Nanobody variants against the chaperone PqqD

The target is the pyrroloquinoline quinone biosynthesis peptide chaperone PqqD, from Actinomycetes.

Target sequence: MTRPVLRRGVRLTYDRTRKTHVLLFPEGVLVPNPTAAAVLDLCDGASTVDDIAASLRKRYTGVQVGEVRDVLKRLTERRVVEWT

Starting nanobody, numbered sequentially along its chain: EVQLLESGGGLVQPGGSLRLSCAASGFTLSNYAMSWVRQAPGKGPEWVSGISSNGGITYYARSVKGRFTISRDNSKNTLYLQMNSLRAEDTAVYYCARLHEFYEGGIYFILIDYRGQGTLVTVSS

Co-folded model of the target and the binder:
């Protein structure tokens, strides 16, 4: 299982009033920091963790694959992210 | 024992208004963020709105923003949802929910830990 995807019914949206990303799902709400939001935006079921890290490195410095994996692990434990 | 009891649902015509109430017992409402979640017939649950423990921050799903207003009266241990300009798509069972908040790994989690039995809202001609 190498390609993360948002679980059905989970929606990542940008709140223009608050100028931050918000992830909505039936069990609650997540407010990710900008880096976590960028990871979630790339969870399309077609990208590996390595692909996501590579994409983030185009925009951010110091991106570590381990940090991306840790964010995704936490989100998987909370039933926000699934793997294909 | 934590209990959440919703009321105020009913049958209303499109364009109408309803005010839902949620009476909380077994805990002090002012210590918790709260939310409304709805489930339309044959659909999965949908988050509608949330409010911080002191009422200073509110959140709305895009589908209801500008039409619904969440509020709380901590002195009455009661949560409210004012629903205006109702549409047929708003037909659902509406649940009051208590939220558990924590920060972990760069993410602020706002998750339901208790939910009421719900009150039915039907928007129909």
């Amino acid at each position: 299982m190498t390609r993360p995807v948002l679980r059905r019914g989970v929606r990542l949206t940008y709140d223009r009033t608050r100028k931050t990303h918000v992830l909505l799902f039936p069990e609650g709400v997540l407010v990710p920091n900008p880096t976590a939001a960028a990871v979630l935006d790339l969870c399309d079921g077609a990208s590996t963790v390595d692909d996501i890290a590579a994409s983030l490195r185009k925009r951010y410095t110091g991106v570590q694959v381990g940090e991306v994996r840790d964010v995704l692990k936490r989100l998987t434990e909370r039933r926000v992210v699934e793997w294909t | 024992e934590v209990q959440l009891l919703e009321s105020g649902g009913g049958l209303v015509q499109p364009g109408g208004s309803l005010r839902l109430s949620c009476a909380a017992s077994g805990f002090t409402l002012s210590n918790y963020a709260m939310s409304w979640v709805r489930q339309a017939p044959g659909k999965g649950p949908e988050w509608v709105s949330g409010i911080s423990s002191n009422g200073g921050i509110t959140y709305y799903a895009r589908s209801v923003k500008g039409r619904f207003t969440i509020s709380r009266d901590n002195s009455k241990n009661t949560l409210y949802l004012q629903m205006n300009s109702l549409r047929a798509e708003d037909t659902a069972v509406y649940y009051c929910a208590r939220l558990h908040e924590f920060y972990e790994g760069g993410i602020y989690f706002i998750l339901i830990d208790y939910r009421g039995q719900g009150t039915l809202v039907t928007v129909s001609s």

None of these binders has been made or tested, so every structure and every effect on binding is a prediction.

1. We begin with I112->P, in the binder's CDR3 loop, and the candidate ranks lower than the starting design, our first baseline. I112 rests against the target's E27 and shares a backbone hydrogen bond with it. With proline, the model cannot place the binder reliably. Proline has no amide hydrogen and restricts the shape of the backbone, and either property could upset that pairing. We keep isoleucine.

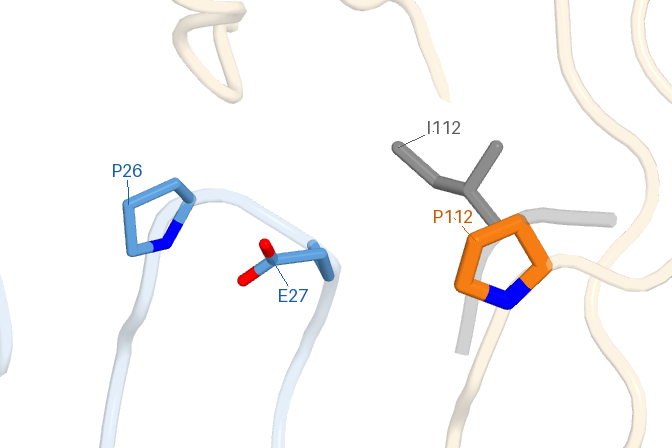
The substitution I112->P beside target P26 and E27, with the old side chain in gray, the new one in orange and target residues in blue. These views use one predicted model apiece and draw its polar contacts as dashes; the discussion ignores those that don't recur across predictions.

2. G106->F, also in CDR3, is disfavored by the calculation. The glycine backbone hydrogen bonds to the backbone of N33, in a target loop, whereas the phenylalanine candidate has no dependable binding position. Glycine allows close approaches and backbone angles that other residues find difficult, so a large ring may simply not fit this stretch.

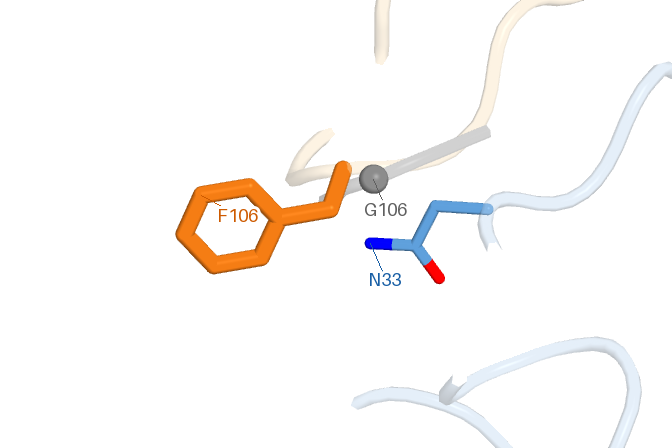
Binder position 106 with G106->F, next to target N33.

3. With Y108->D in CDR3, the candidate is expected to be a weaker binder. The tyrosine lies against V31, on a target strand, and their backbones are hydrogen bonded. After the substitution, the arrangement of the complex is uncertain. One plausible reason is the cost of drawing a negative charge out of water and holding it beside a nonpolar valine.

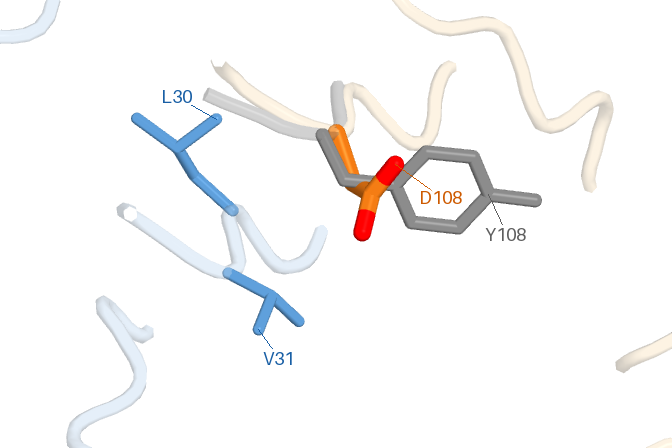
Y108->D, shown with L30 and V31 of the target.

4. Next comes E104->W, again in CDR3, and it is inferior by the score. The glutamate meets a target helix, touching R74 and forming a salt bridge with R78. Tryptophan gives no trustworthy picture of the complex. It removes a negative charge from a positive patch and adds considerable bulk, and either could account for the loss. The starting design is still the baseline.

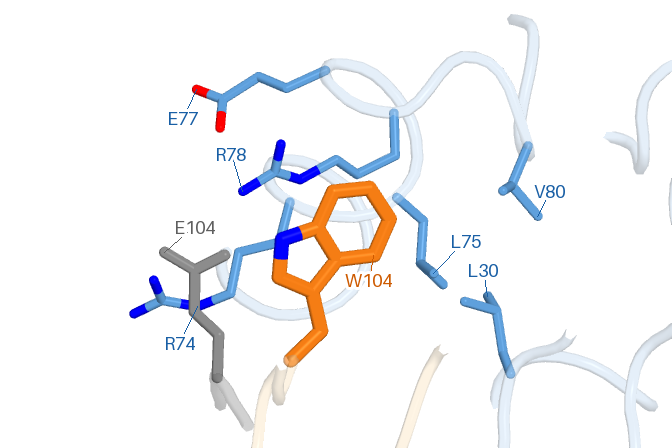
E104->W laid onto the earlier design's pose, near target residues including R74, L75, E77 and R78.

5. The CDR3 substitution I110->M ranks far higher. Both residues contact the target's V29 and make a backbone hydrogen bond with it. The differences appear in the binder's CDR2, where I57 now reaches target R18 and Y59 trades R18 for target V22. Methionine, flexible and unbranched, may settle more comfortably against the strand and let the binder shift, though the contacts at 110 do not explain so large a gain. We carry M110 forward in the new baseline.

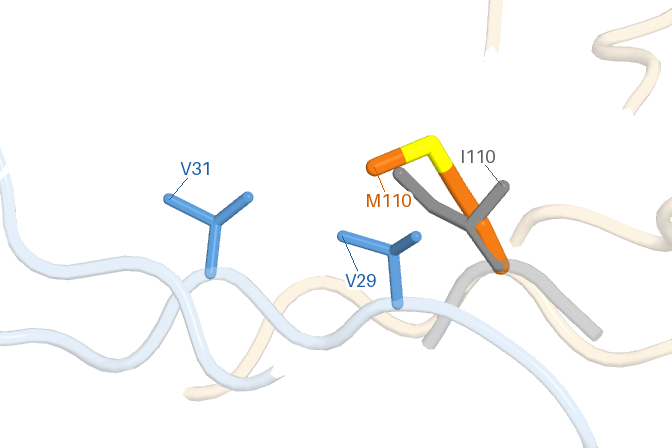
I110->M alongside the target's V29 and V31.

6. In CDR2, I57->Y ranks about level with the baseline. Isoleucine leans on R18, in a target loop, and tyrosine does the same. An arginine side chain offers surface to either an aliphatic group or a ring, and here the ring seems to add little. I57 stays.

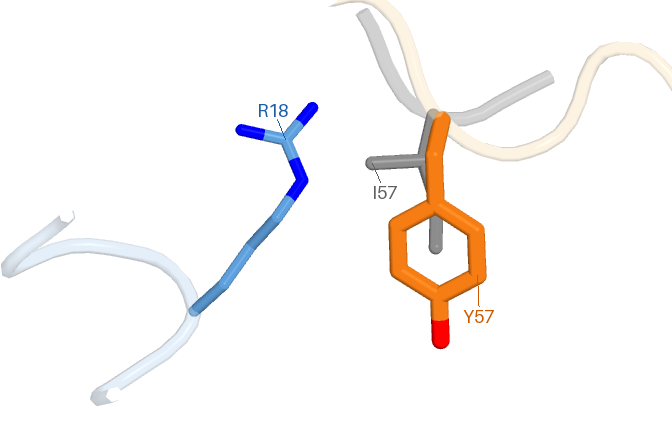
I57->Y and the nearby target residue R18.

7. Back in CDR3, F109->W is expected to make a stronger binder. Phenylalanine touches the target's L30 and R78. Tryptophan keeps both and extends to F25, R74 and L75, spanning the target's strands and the neighboring helix. The larger ring probably fills this space more completely, meeting the nonpolar residues and the long arginine side chains together. The baseline now holds W109 and M110.

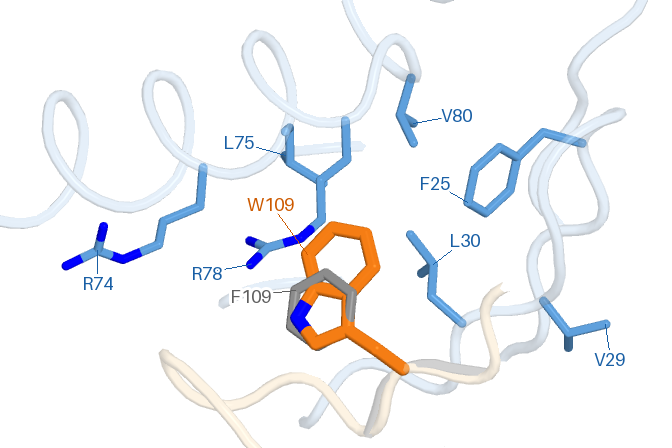
F109->W among target residues including F25, L30, R74, L75 and R78.

8. The calculation has no real preference when we try I107->M in CDR3. Isoleucine sits in a nonpolar patch formed by the target's L30, P32, A36 and L75, and methionine keeps all but L75. Nearby, binder Y108 regains contact with target V31, while binder E104 and W109 stop pressing against target R74. The binder's G106 still hydrogen bonds to target N33, but no longer backbone to backbone. These shifts may roughly cancel, and we retain I107.

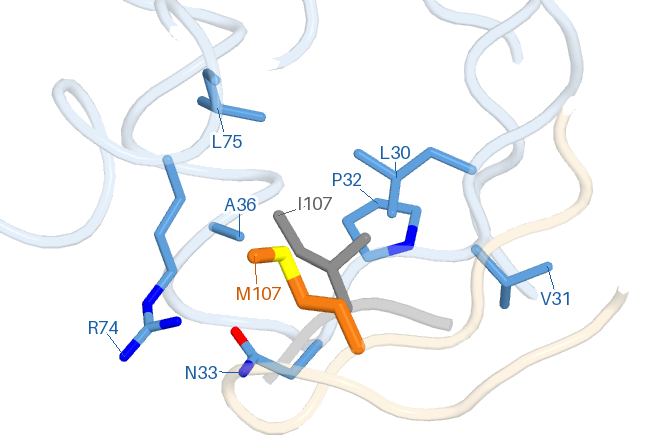
I107->M with its target neighbors, including L30, P32, A36 and L75.

9. L111->R, in CDR3, is strongly disfavored by the calculation. In the baseline, leucine lies against the ring of the target's F25. The arginine candidate cannot be positioned with any confidence. A long, charged side chain is probably a poor replacement at this nonpolar contact, and the target's nearby R78 may repel it as well.

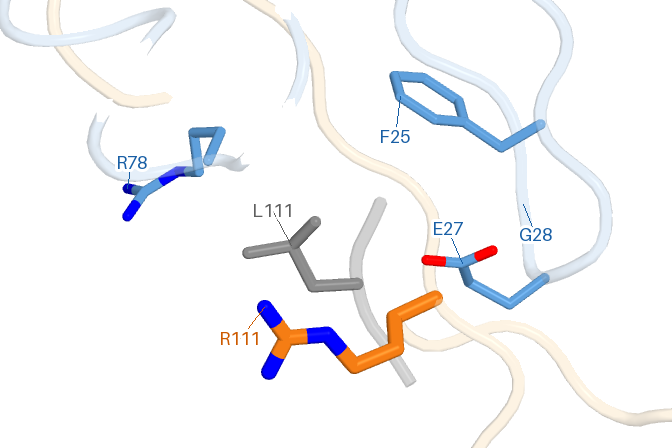
L111->R in the vicinity of target F25, E27, G28 and R78.

10. Returning to position 104, E104->D is neither superior nor inferior by the score. Aspartate preserves the contact with target R74 and the salt bridge to R78, and it forms a salt bridge to R74 too. That addition brings no clear benefit. Taken with the tryptophan result, this suggests that an acid suits the site and that its exact length matters little. E104 remains.

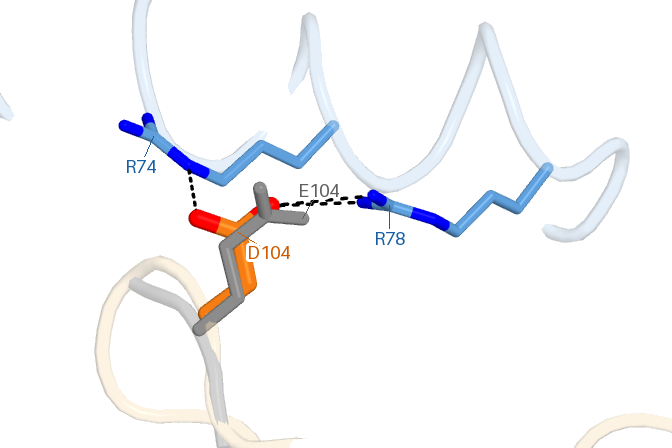
E104->D facing the target's R74 and R78.

11. With L111->F, the candidate is expected to be a much weaker binder. Leucine touches only the target's F25, while phenylalanine also reaches E27 and R78. Elsewhere, binder Y59 gains target V31, and binder W109 gains target V80 but loses R74. These contacts do not readily explain the drop. Since arginine also fares badly, the site may lack room for anything much larger than leucine, which we keep. Touching more of the target does not guarantee a better fit.

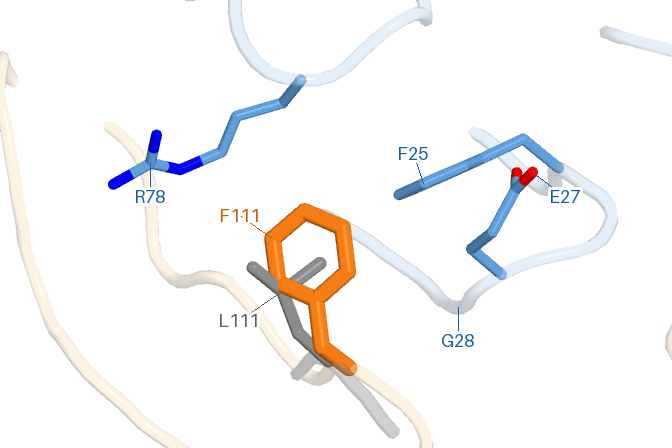
L111->F, drawn with F25, E27, G28 and R78 of the target.

12. M110->S ranks far lower than the baseline. Methionine supplies side-chain contact with target V29 as well as the backbone hydrogen bond, and with serine the model finds no convincing way to seat the binder. Serine could in principle make the same backbone bond, so the likely loss is the nonpolar surface that covers the valine.

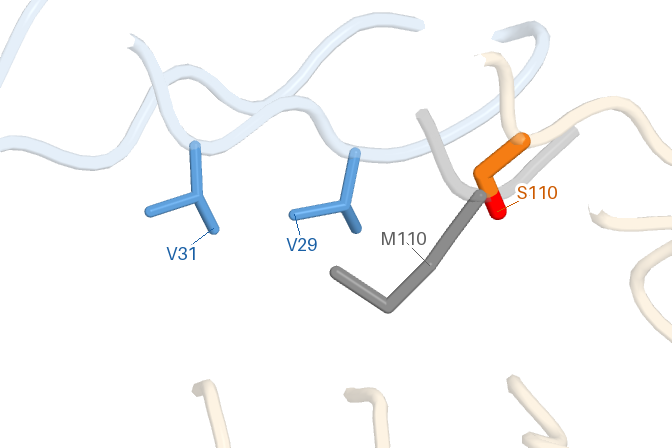
M110->S superimposed on the earlier design's pose, beside target V29 and V31.

13. Y108->F leaves the ranking essentially unchanged. In the current baseline, the tyrosine's only contact is its backbone hydrogen bond with target V31, and phenylalanine preserves it. The substitution removes just a hydroxyl group, which appears to contribute little here. We stay with tyrosine.

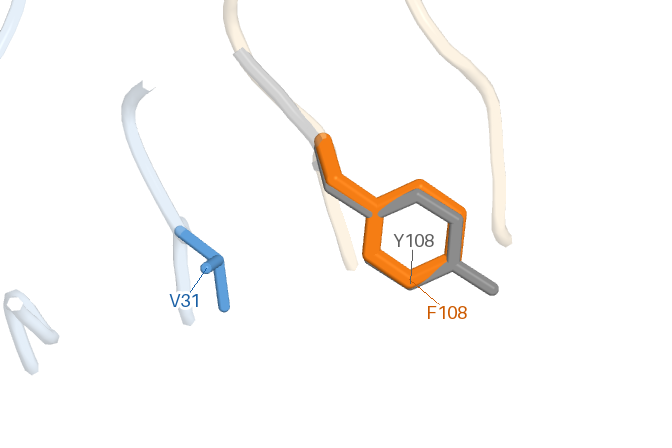
Y108->F next to V31 of the target.

14. In CDR2, T58->Q is expected to bind about as well as the baseline. Threonine only grazes the target's R18, while the glutamine residue hydrogen bonds to it through its backbone. An exposed hydrogen bond competes with water, which may be why this one makes so little difference. The substitution is not carried forward.

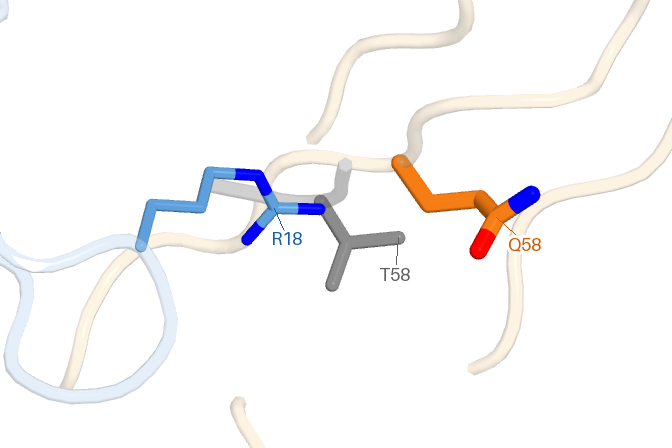
T58->Q, shown with target R18.

15. The candidate with Y108->Q is on a par with the baseline by the score. The backbone hydrogen bond to target V31 survives the exchange of an aromatic ring for a flexible, neutral amide. The ring therefore seems dispensable, as we might expect where the main chain makes the contact. The baseline is unchanged.

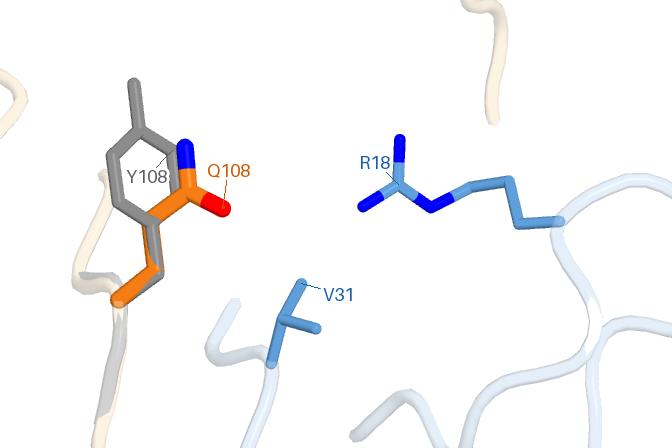
Y108->Q with the target's R18 and V31.

16. We revisit I57->Y, now with W109 in the binder, and the calculation again neither favors nor disfavors it. Either side chain rests on target R18, just as before. The change in CDR3 has apparently not altered what this CDR2 position tolerates, and isoleucine is retained.

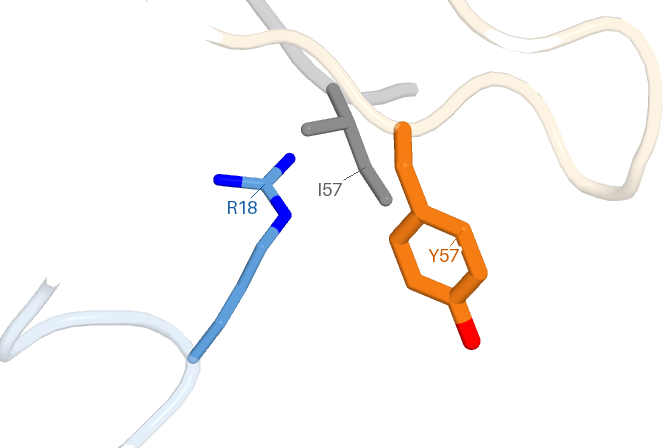
I57->Y in the W109 background, beside target R18.

17. Y108->I ranks about the same as the baseline. Isoleucine, like tyrosine, pairs its backbone with that of target V31. Its branched, nonpolar side chain generally suits an extended backbone, but it offers no evident advantage here, so we do not adopt it.

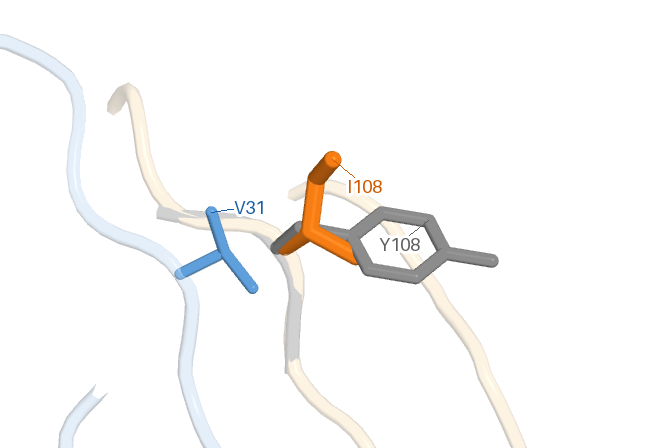
Y108->I alongside target V31.

18. Y108->H is favored by the calculation. Histidine makes the same backbone hydrogen bond to target V31 as tyrosine and adds no new partner, so the contacts leave the gain unexplained. A compact, polar ring may suit the surroundings, although neither the aromatic phenylalanine nor the polar glutamine gives the same benefit. H108 joins W109 and M110 in the baseline.

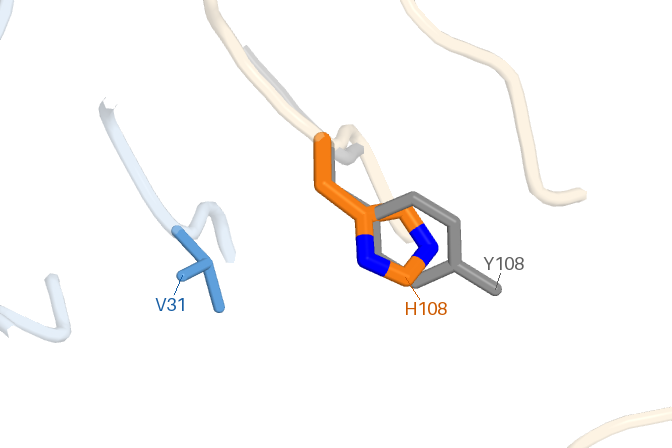
Y108->H, drawn with the target's V31.

19. W109->Q is far inferior by the score. In this baseline, tryptophan nestles against the target's L30, R74, L75 and R78. With glutamine, the binder's placement becomes unreliable. A smaller, polar amide presumably cannot cover the leucines or lie along the arginines as a broad ring does. We keep tryptophan.

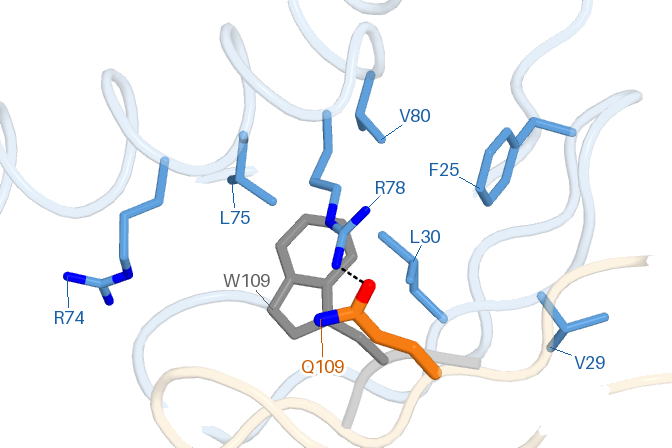
W109->Q surrounded by target residues including L30, R74, L75 and R78.

The best design overall is candidate 18, which combines Y108->H, F109->W and I110->M and ranks far higher than the start.

Its sequence is: EVQLLESGGGLVQPGGSLRLSCAASGFTLSNYAMSWVRQAPGKGPEWVSGISSNGGITYYARSVKGRFTISRDNSKNTLYLQMNSLRAEDTAVYYCARLHEFYEGGIHWMLIDYRGQGTLVTVSS

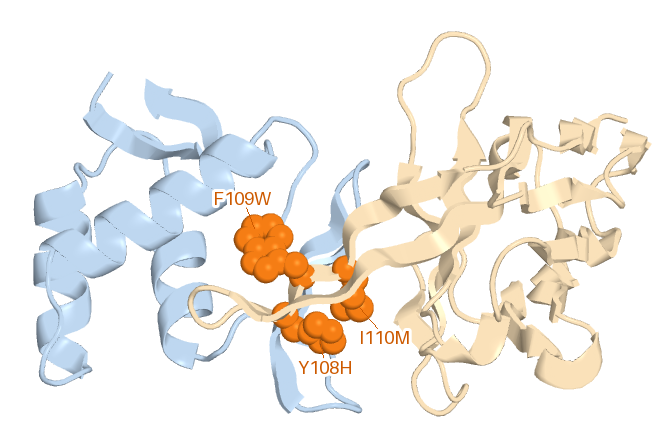
The whole final complex, with the target in pale blue, the binder in pale orange and side chains that differ from the start as orange spheres.

So what does PqqD want from a binder? In this confidently predicted interface, CDR3 carries most of the contact. The backbones of binder G106, H108, M110 and I112 hydrogen bond to those of target N33, V31, V29 and E27, respectively. CDR2 adds contacts with target R18 and V22, and the substitutions tried at binder positions 57 and 58 make little difference. In the framework, P45 meets target P26 and W47 covers target L24, G28 and V29, while binder R62 sits near the like charge of target R11. No candidate tests those framework positions.

The predictions favor nonpolar side chains of the appropriate shape along the paired backbone: methionine at 110 against the target strand, tryptophan at 109 between strand and helix, leucine at 111 against target F25, and isoleucine or methionine at 107. They favor an acid of either length at 104, facing target R74 and R78. Position 108 accepts varied uncharged residues, with histidine ranking highest of those tried. The changes to avoid, by the same predictions, are proline at 112, a bulky ring at 104 or 106, aspartate at 108, smaller polar residues at 109 or 110, and arginine or phenylalanine at 111.